Editing a nanobody against a Bacillus DUF2524 domain-containing protein

Target, the DUF2524 protein or one domain of it: MELVQERKDDLNKKVMDKVQQLQVKFTQERTVELNDEMKQAMEEKIILESFISEQEGTIPDVVLVTLKQKIRRLNSDIKVCEARLKAYK

Starting nanobody: QVQLQESGGGSVQAGGSLRLSCVASGSSFEFFLVDWYRQAPGKQRELVAGIFSERFIRYGDFVKGRFTISRDNAKNTVYLQMDSLKPEDTAVYYCAARDLLSDDWGFSYWGHGTQVTVSS

Predicted complex (target, then binder):
Amino acid sequence: MELVQERKDDLNKKVMDKVQQLQVKFTQERTVELNDEMKQAMEEKIILESFISEQEGTIPDVVLVTLKQKIRRLNSDIKVCEARLKAYK
Amino acid sequence: QVQLQESGGGSVQAGGSLRLSCVASGSSFEFFLVDWYRQAPGKQRELVAGIFSERFIRYGDFVKGRFTISRDNAKNTVYLQMDSLKPEDTAVYYCAARDLLSDDWGFSYWGHGTQVTVSS
């Protein structure tokens, strides 16, 4: 009886240690993914802003509105990524 | 507040090389778009090169493979290696940075500039 309970306690500790190890690994992987996602959105925004600047005055208004709406969404995506990253600190 | 300091300018003969440095202080460079611009007297300022990440690098058309931009985030430094220099590369070279986490992407921090003079 006593030896069986000691084996259960040892096994439970090993399981809990492994769960903690996996949680740390998951958090690290999520942080890397969020940083990359945020950088990709920043890169897309730079591209769109540069295109608008280079084509100043030649872009039809309806196209310009659409490009600006995409930039607004990219700004929102960046802010969401930043907020989620702060939650891991 | 971010402060930028350029260095590495000077005089060289045509065909020579220079390496410019832009060092930032005041915050991490990780999410900054960093550009080098140049301006010769009487001319408009023009983009020489820009870097955001190892996979996001841009060059002005006149560079034609002669210059290489790189960054070292651990040192908060961006480099511009200039090879095969020509007299028309003579200008003041400016480092400019935009913080892409900032709400005001129209705001750039600017260095004081460093003179590059290429003699024939």

The site on the target is helical. Its nonpolar residues, including M38, M42, I46 and I47, lie among charged ones such as K39, E43, K45, E49 and E82. The binder meets them with three loops, CDR1, CDR2 and CDR3. Residues are numbered sequentially along each chain, not by an antibody scheme.

All structures and binding effects here are computed, and none has been measured. Each mutant is made from and compared with the reference, the best design so far. Edited residues always belong to the binder.

1. What does R55->P/L100->I do? R55 in CDR2 forms salt bridges with target D36 and E43, and L100 in CDR3 rests on target M42 and I46. Prediction: The pair is harmful, and the starting design remains the reference. The mutant has no reliable placement on the target. Proline removes a charge and restricts the backbone, while isoleucine branches closer to the main chain, so either could disturb the fit.

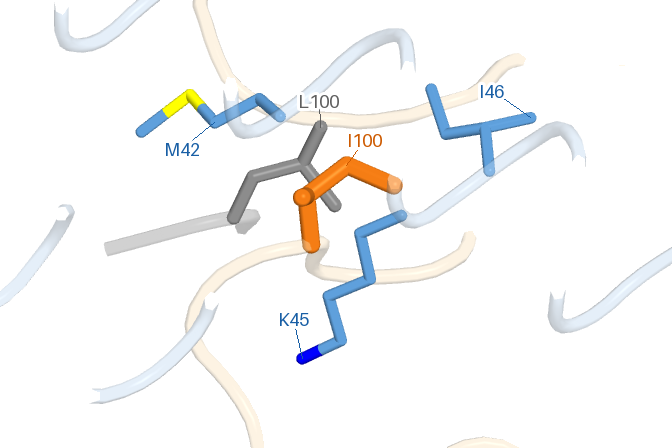
L100->I beside target M42, K45 and I46, with the old side chain gray, the new one orange and target residues blue. The close-ups each come from a single predicted structure, whose polar contacts are dashed; the text goes by what most predictions agree on, which may be fewer bonds.

2. How does F31->Q/F52->Q fare? F31 in CDR1 covers target M38, K39 and M42, and F52 in CDR2 covers target K39, M42, E43 and I46. Prediction: The effect is strongly negative. No dependable bound structure emerges, probably because flexible, polar glutamines are poor substitutes for rings over a largely nonpolar patch.

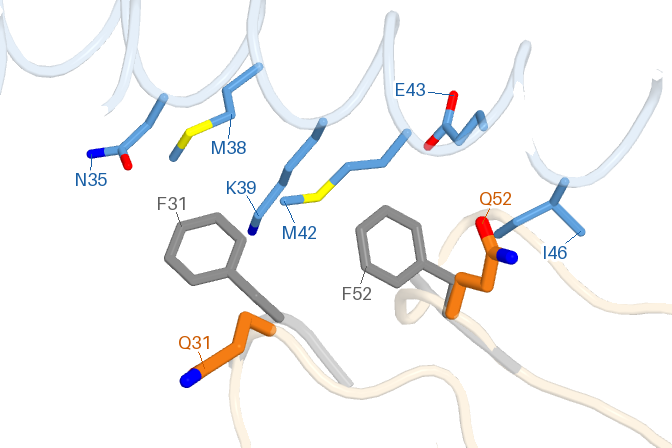
F31->Q/F52->Q overlaid on the reference pose, with target N35, M38, K39, M42, E43 and I46.

3. What follows from F31->L/F56->G? F31 lies against target M38, K39 and M42, and F56 in CDR2 against target E43, I46 and I47. Prediction: These edits are harmful. The binding geometry is uncertain, but leucine offers less surface than phenylalanine and glycine has no side chain, so lost packing is a plausible cause.

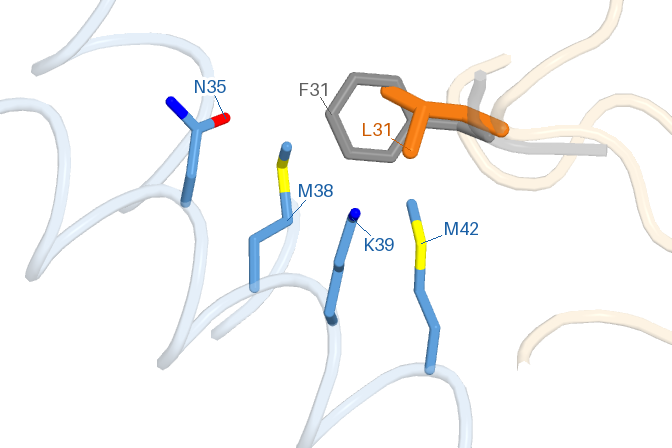
F31->L with target N35, M38, K39 and M42.

4. What happens with S53->F/F56->Y? In CDR2, S53 hydrogen-bonds to target E43, while F56 touches target E43, I46 and I47. Prediction: The mutant is much worse, a large negative effect, and cannot be placed with confidence. Phenylalanine at 53 removes a hydroxyl and adds bulk beside a carboxylate, which makes it the likelier cause, although the edits are not separated.

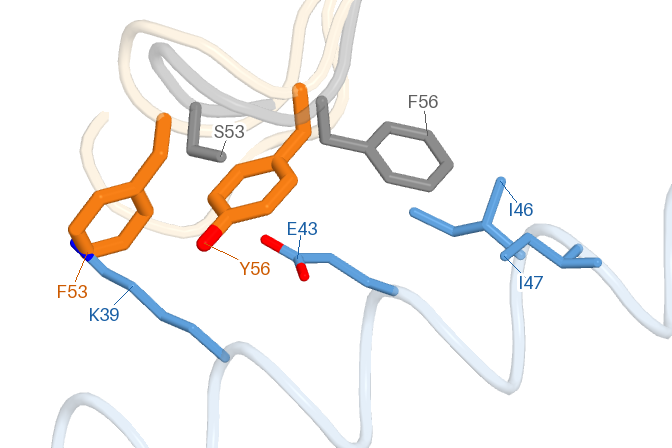
S53->F/F56->Y overlaid on the reference pose, with target K39, E43, I46 and I47.

5. What is the effect of F52->H/R55->K? F52 sits over target K39, M42, E43 and I46, and R55 pairs with target D36 and E43. Prediction: It is negative, and the new contacts are unresolved. Histidine is smaller and more polar than phenylalanine, and lysine keeps arginine's charge without its broad hydrogen-bonding group. Either difference may matter.

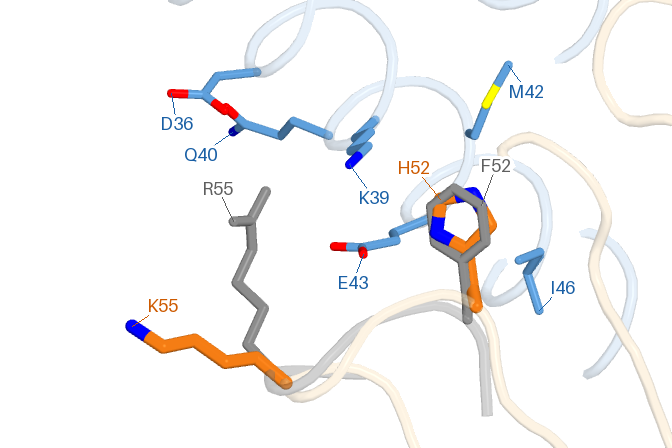
F52->H/R55->K with target D36, K39, Q40, M42, E43 and I46.

6. What does F31->Y/F56->Y do? F31 contacts target M38, K39 and M42, and F56 contacts target E43, I46 and I47. Prediction: The pair is helpful, and this mutant becomes the reference. Y31 keeps the old packing and also touches and hydrogen-bonds to target N35. Y56 stays on target I46 and I47 but leaves E43. The gain may come from keeping both rings while adding a polar contact, though neither edit can be credited alone.

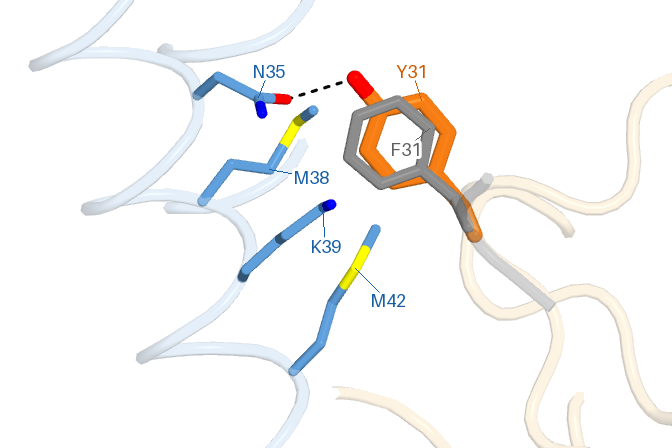
F31->Y with target N35, M38, K39 and M42.

7. How does F52->Y/R55->L fare? F52 covers target K39, M42, E43 and I46, next to the salt bridges from R55 to target D36 and E43. Prediction: The combination is very harmful. With no trustworthy structure, the reason is tentative: leucine cannot pair with the acids, and the added hydroxyl at 52 may be awkward to bury.

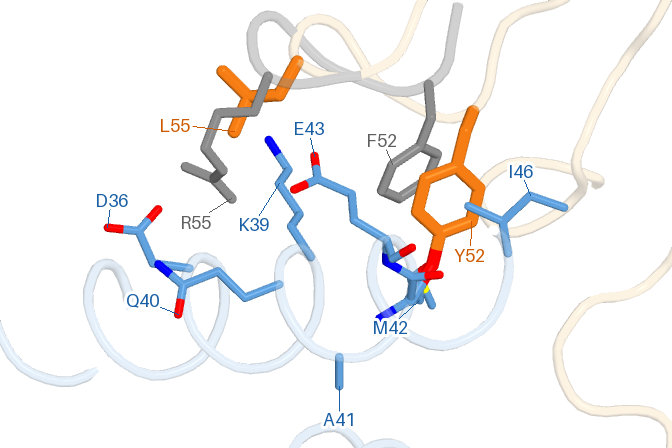
F52->Y/R55->L with target D36, K39, Q40, A41, M42, E43 and I46.

8. What happens with F52->Y/W105->M? F52 has the same partners as before, and W105 in CDR3 lies against target K45, I46 and E49. Prediction: The effect is negative. Y52 keeps the contacts of F52, but M105 reaches only target E49. The binder backbone at L100 and S102 gains hydrogen bonds to target K45, which also comes near the like charge of binder R98. Binder E30 and Y31 lose contacts with target K39, and binder L101 leaves target M38, so a broader shift may explain the result.

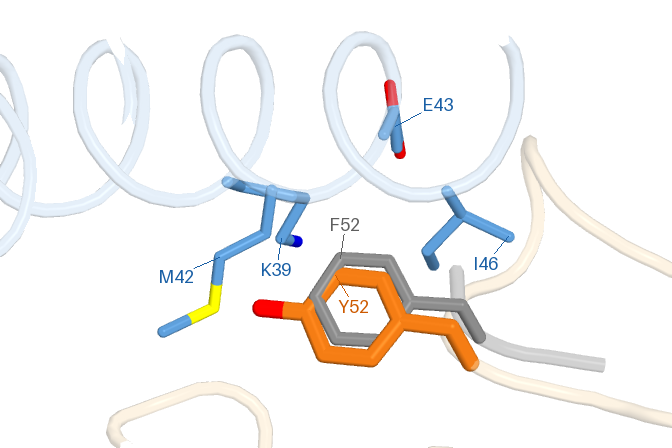
F52->Y with target K39, M42, E43 and I46.

9. What follows from E30->F/L101->A? E30 in CDR1 forms a salt bridge with target K39. L101 in CDR3 touches target M38, M42 and E82 and has a backbone hydrogen bond to target K79. Prediction: Together the edits are very harmful, leaving no clear bound arrangement. Losing a charge pair in one loop and side-chain reach in another could account for this.

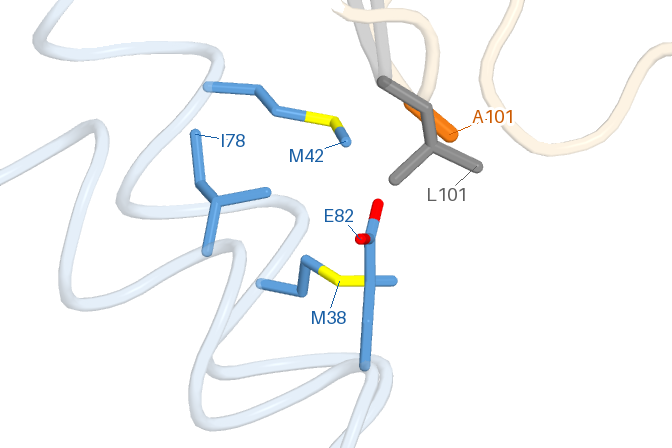
L101->A with target M38, M42, I78 and E82.

10. What is the effect of Y31->L/L33->I? In CDR1, Y31 hydrogen-bonds to target N35 and covers target M38, K39 and M42, while L33 touches target I46. Prediction: It is strongly negative, and the binder's position is uncertain. Leucine supplies neither the ring nor the hydroxyl of Y31, a likely cost, and the altered branching at 33 may add to it.

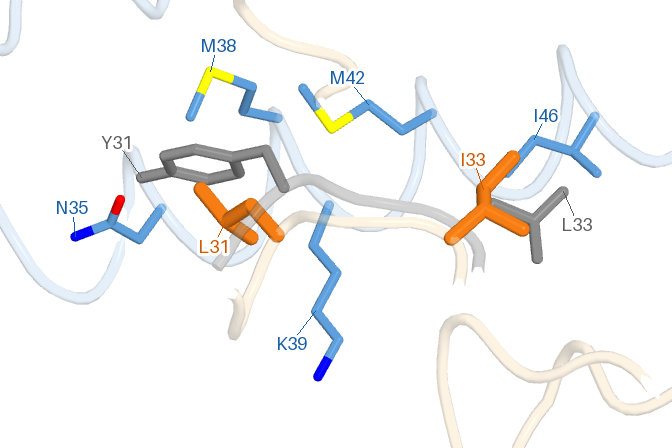
Y31->L/L33->I with target N35, M38, K39, M42 and I46.

11. What does Y31->H/R55->Y do? Y31 spans target N35, M38, K39 and M42, and R55 bridges to target D36 and E43. Prediction: This pair is very harmful. Its contacts cannot be read reliably. Histidine may cover the methionines less well, and tyrosine puts a bulky, neutral ring where a positive charge faced the acids.

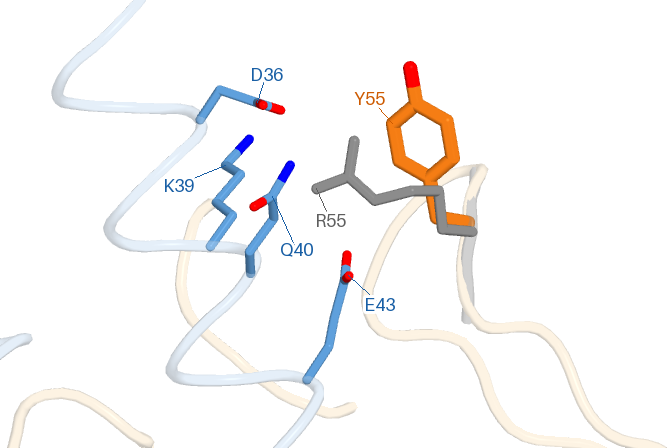
R55->Y overlaid on the reference pose, with target D36, K39, Q40 and E43.

12. How does R55->V fare alone? R55 lies along target E43 and forms salt bridges with it and with target D36. Prediction: The effect is strongly negative, and here it belongs to a single edit. No convincing complex is found. Valine offers neither a charge nor a side-chain hydrogen bond, so it probably leaves the acidic patch poorly matched.

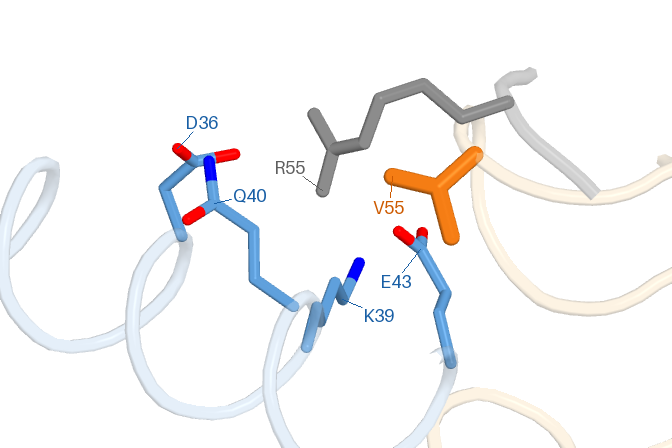
R55->V overlaid on the reference pose, with target D36, K39, Q40 and E43.

13. What happens with L100->N? L100 rests on target M42 and I46. Prediction: The edit is harmless but brings no clear gain, so the reference stays. N100 touches the same residues, and the binder backbone at 100 and 102 gains hydrogen bonds to target K45. Binder L101 loses target M38, and binder W105 loses target K45. These gains and losses may roughly cancel.

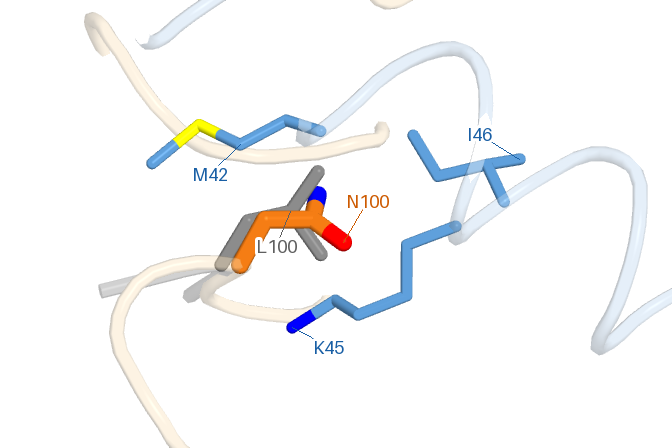
L100->N with target M42, K45 and I46.

14. What follows from L101->R? L101 contacts target M38, M42 and E82, with a backbone hydrogen bond to target K79. Prediction: The effect is positive, and R101 enters the reference. It keeps target M42 and E82 while giving up M38 and K79. Binder E30 and R58 gain hydrogen bonds to target N35 and S50, respectively, although target K45 loses binder W105 and sits near the like charge of binder R98. Arginine's long stem and positive tip may suit a spot between methionine and glutamate, but no salt bridge to E82 appears in this model.

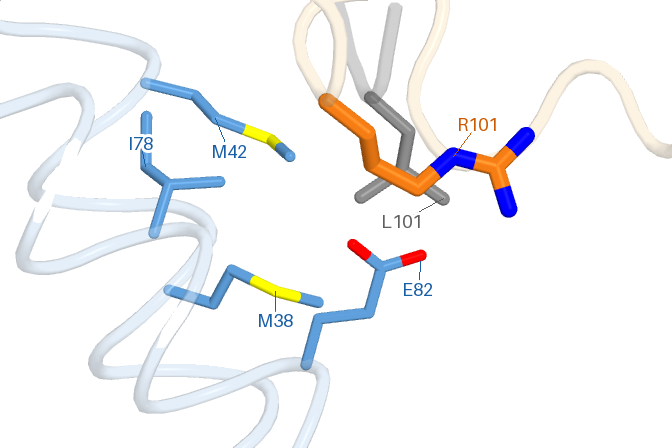
L101->R with target M38, M42, I78 and E82.

15. What is the effect of R55->S/L100->A? R55 pairs with target D36 and E43. L100 now touches target M42, K45 and I46, with a backbone hydrogen bond to K45. Prediction: It is about neutral, and neither edit is kept. S55 hydrogen-bonds to target E43, and A100 retains target M42 and the backbone bond. Binder W105 gains target K45 and I46, binder R98 leaves both target K45 and E49, and binder R101 leaves target E82. A polar partner for E43 may be enough at 55, though the CDR3 changes could be compensating.

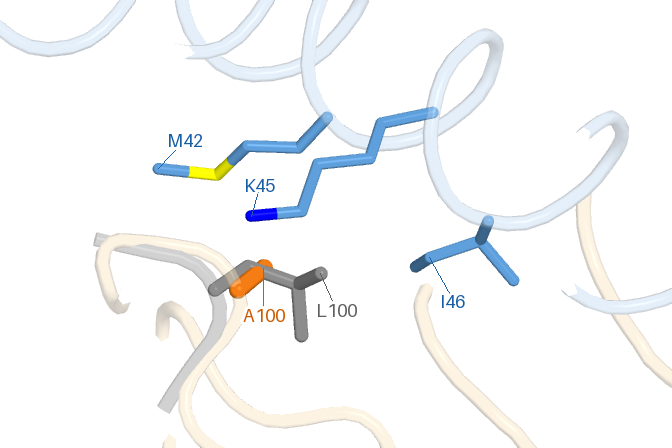
L100->A with target M42, K45 and I46.

16. What does S53->T/R55->F do? S53 hydrogen-bonds to target E43, and R55 forms salt bridges with target D36 and E43. Prediction: The pair is very harmful, and the mode of binding is unclear. Threonine preserves a hydroxyl, so suspicion falls on phenylalanine, which like valine has no polar group to offer the acids.

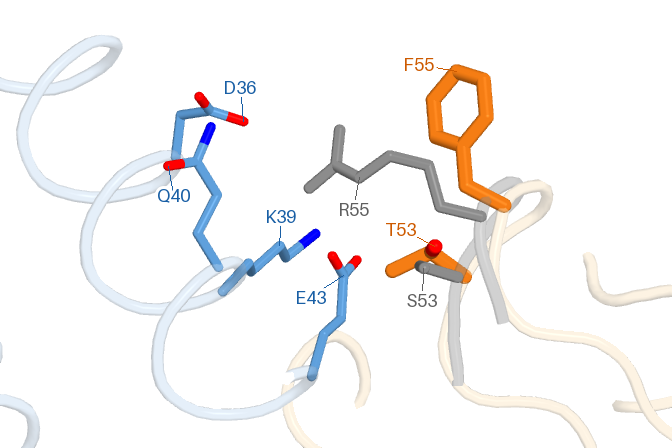
S53->T/R55->F overlaid on the reference pose, with target D36, K39, Q40 and E43.

17. How does L33->I/F52->H fare? Both old residues touch target I46, and F52 also covers target K39, M42 and E43. Prediction: The effect is strongly negative. I33 still meets target I46, but H52 holds only target M42 and I46. Binder R55 loses its bridge to target D36 and its packing against E43, and binder E30 loses its bond to target N35. Binder R101 gains target I78 and a salt bridge to E82, apparently too little to offset a looser fit at CDR1 and CDR2.

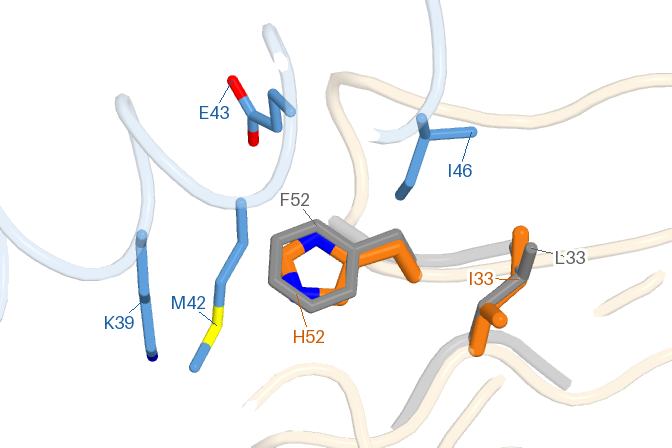
L33->I/F52->H with target K39, M42, E43 and I46.

18. What happens with S53->T/W105->P? S53 hydrogen-bonds to target E43, and W105 now lies against target E49, I52 and I71. Prediction: The edits are helpful, and both join the reference. T53 keeps the hydrogen bond and adds packing against target E43. P105 only grazes target E49, and binder L100 stops packing against target K45. Threonine's extra methyl or a stiffer CDR3 might help, but the contacts alone do not explain the gain.

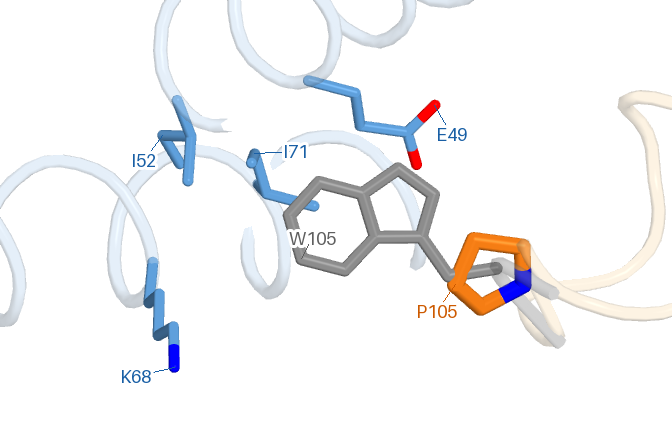
W105->P with target E49, I52, K68 and I71.

19. What follows from F32->Y/S102->D? F32 in CDR1 has no lasting contact with the target, and S102 in CDR3 makes a backbone hydrogen bond to target K45. Prediction: The pair is harmless, with no clear benefit, and the reference is unchanged. Y32 also finds no steady partner, D102 keeps the bond, and binder R101 gains a salt bridge to target E82. The tolerance probably reflects how little either edited side chain engages the target.

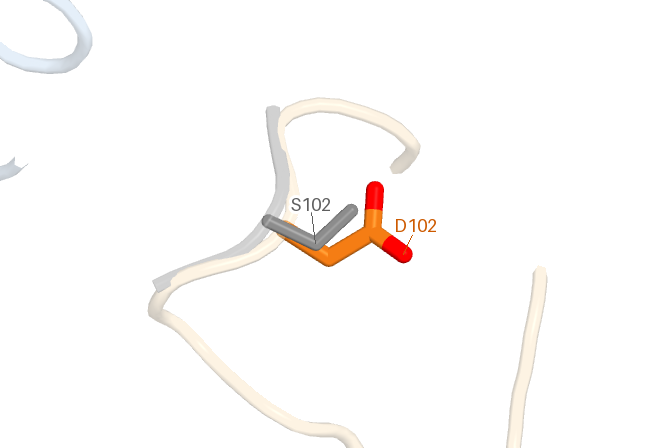
S102->D, with no target residue near enough to be drawn.

The best design overall is mutant 18, which carries F31->Y/S53->T/F56->Y/L101->R/W105->P. It is predicted to be a far better binder than the starting nanobody, and its interface is modelled with confidence.

Final nanobody: QVQLQESGGGSVQAGGSLRLSCVASGSSFEYFLVDWYRQAPGKQRELVAGIFTERYIRYGDFVKGRFTISRDNAKNTVYLQMDSLKPEDTAVYYCAARDLRSDDPGFSYWGHGTQVTVSS

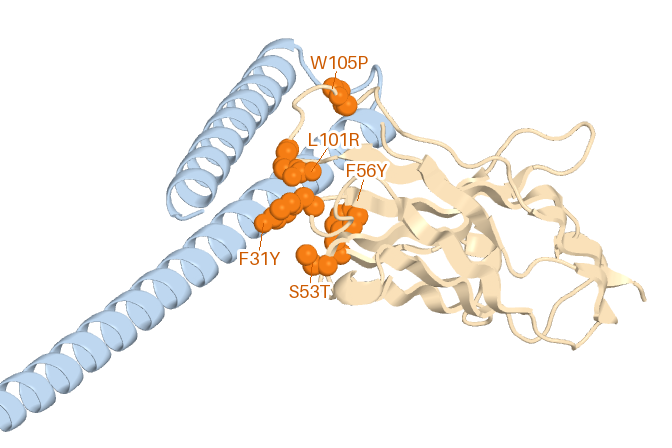
The final complex, with the target pale blue, the binder pale orange and side chains that differ from the start as orange spheres.

The predictions favor aromatic cover over target M38, M42, I46 and I47. In the binder that means phenylalanine at 52 and tyrosines at 31 and 56, which in the final model also hydrogen-bond to target N35 and S50, with L33 alongside. Every mutant that removes one of these rings or replaces F52 fares worse, although each also carries a second edit.

Around that core, the predictions favor polar partners for the target's charges: binder E30 for target K39, a small hydroxyl side chain at binder 53 and arginine at 55 for target E43, and arginine at binder 101 beside target M42 and E82. Serine at 55 is tolerated together with A100. CDR3 allows more freedom at 100 and 102, which hold target K45 through backbone bonds, and position 105 can be proline, at least alongside T53. The main things to avoid are nonpolar or aromatic residues at binder 55, a bulky ring at 53, smaller side chains at 31 and more polar ones at 52.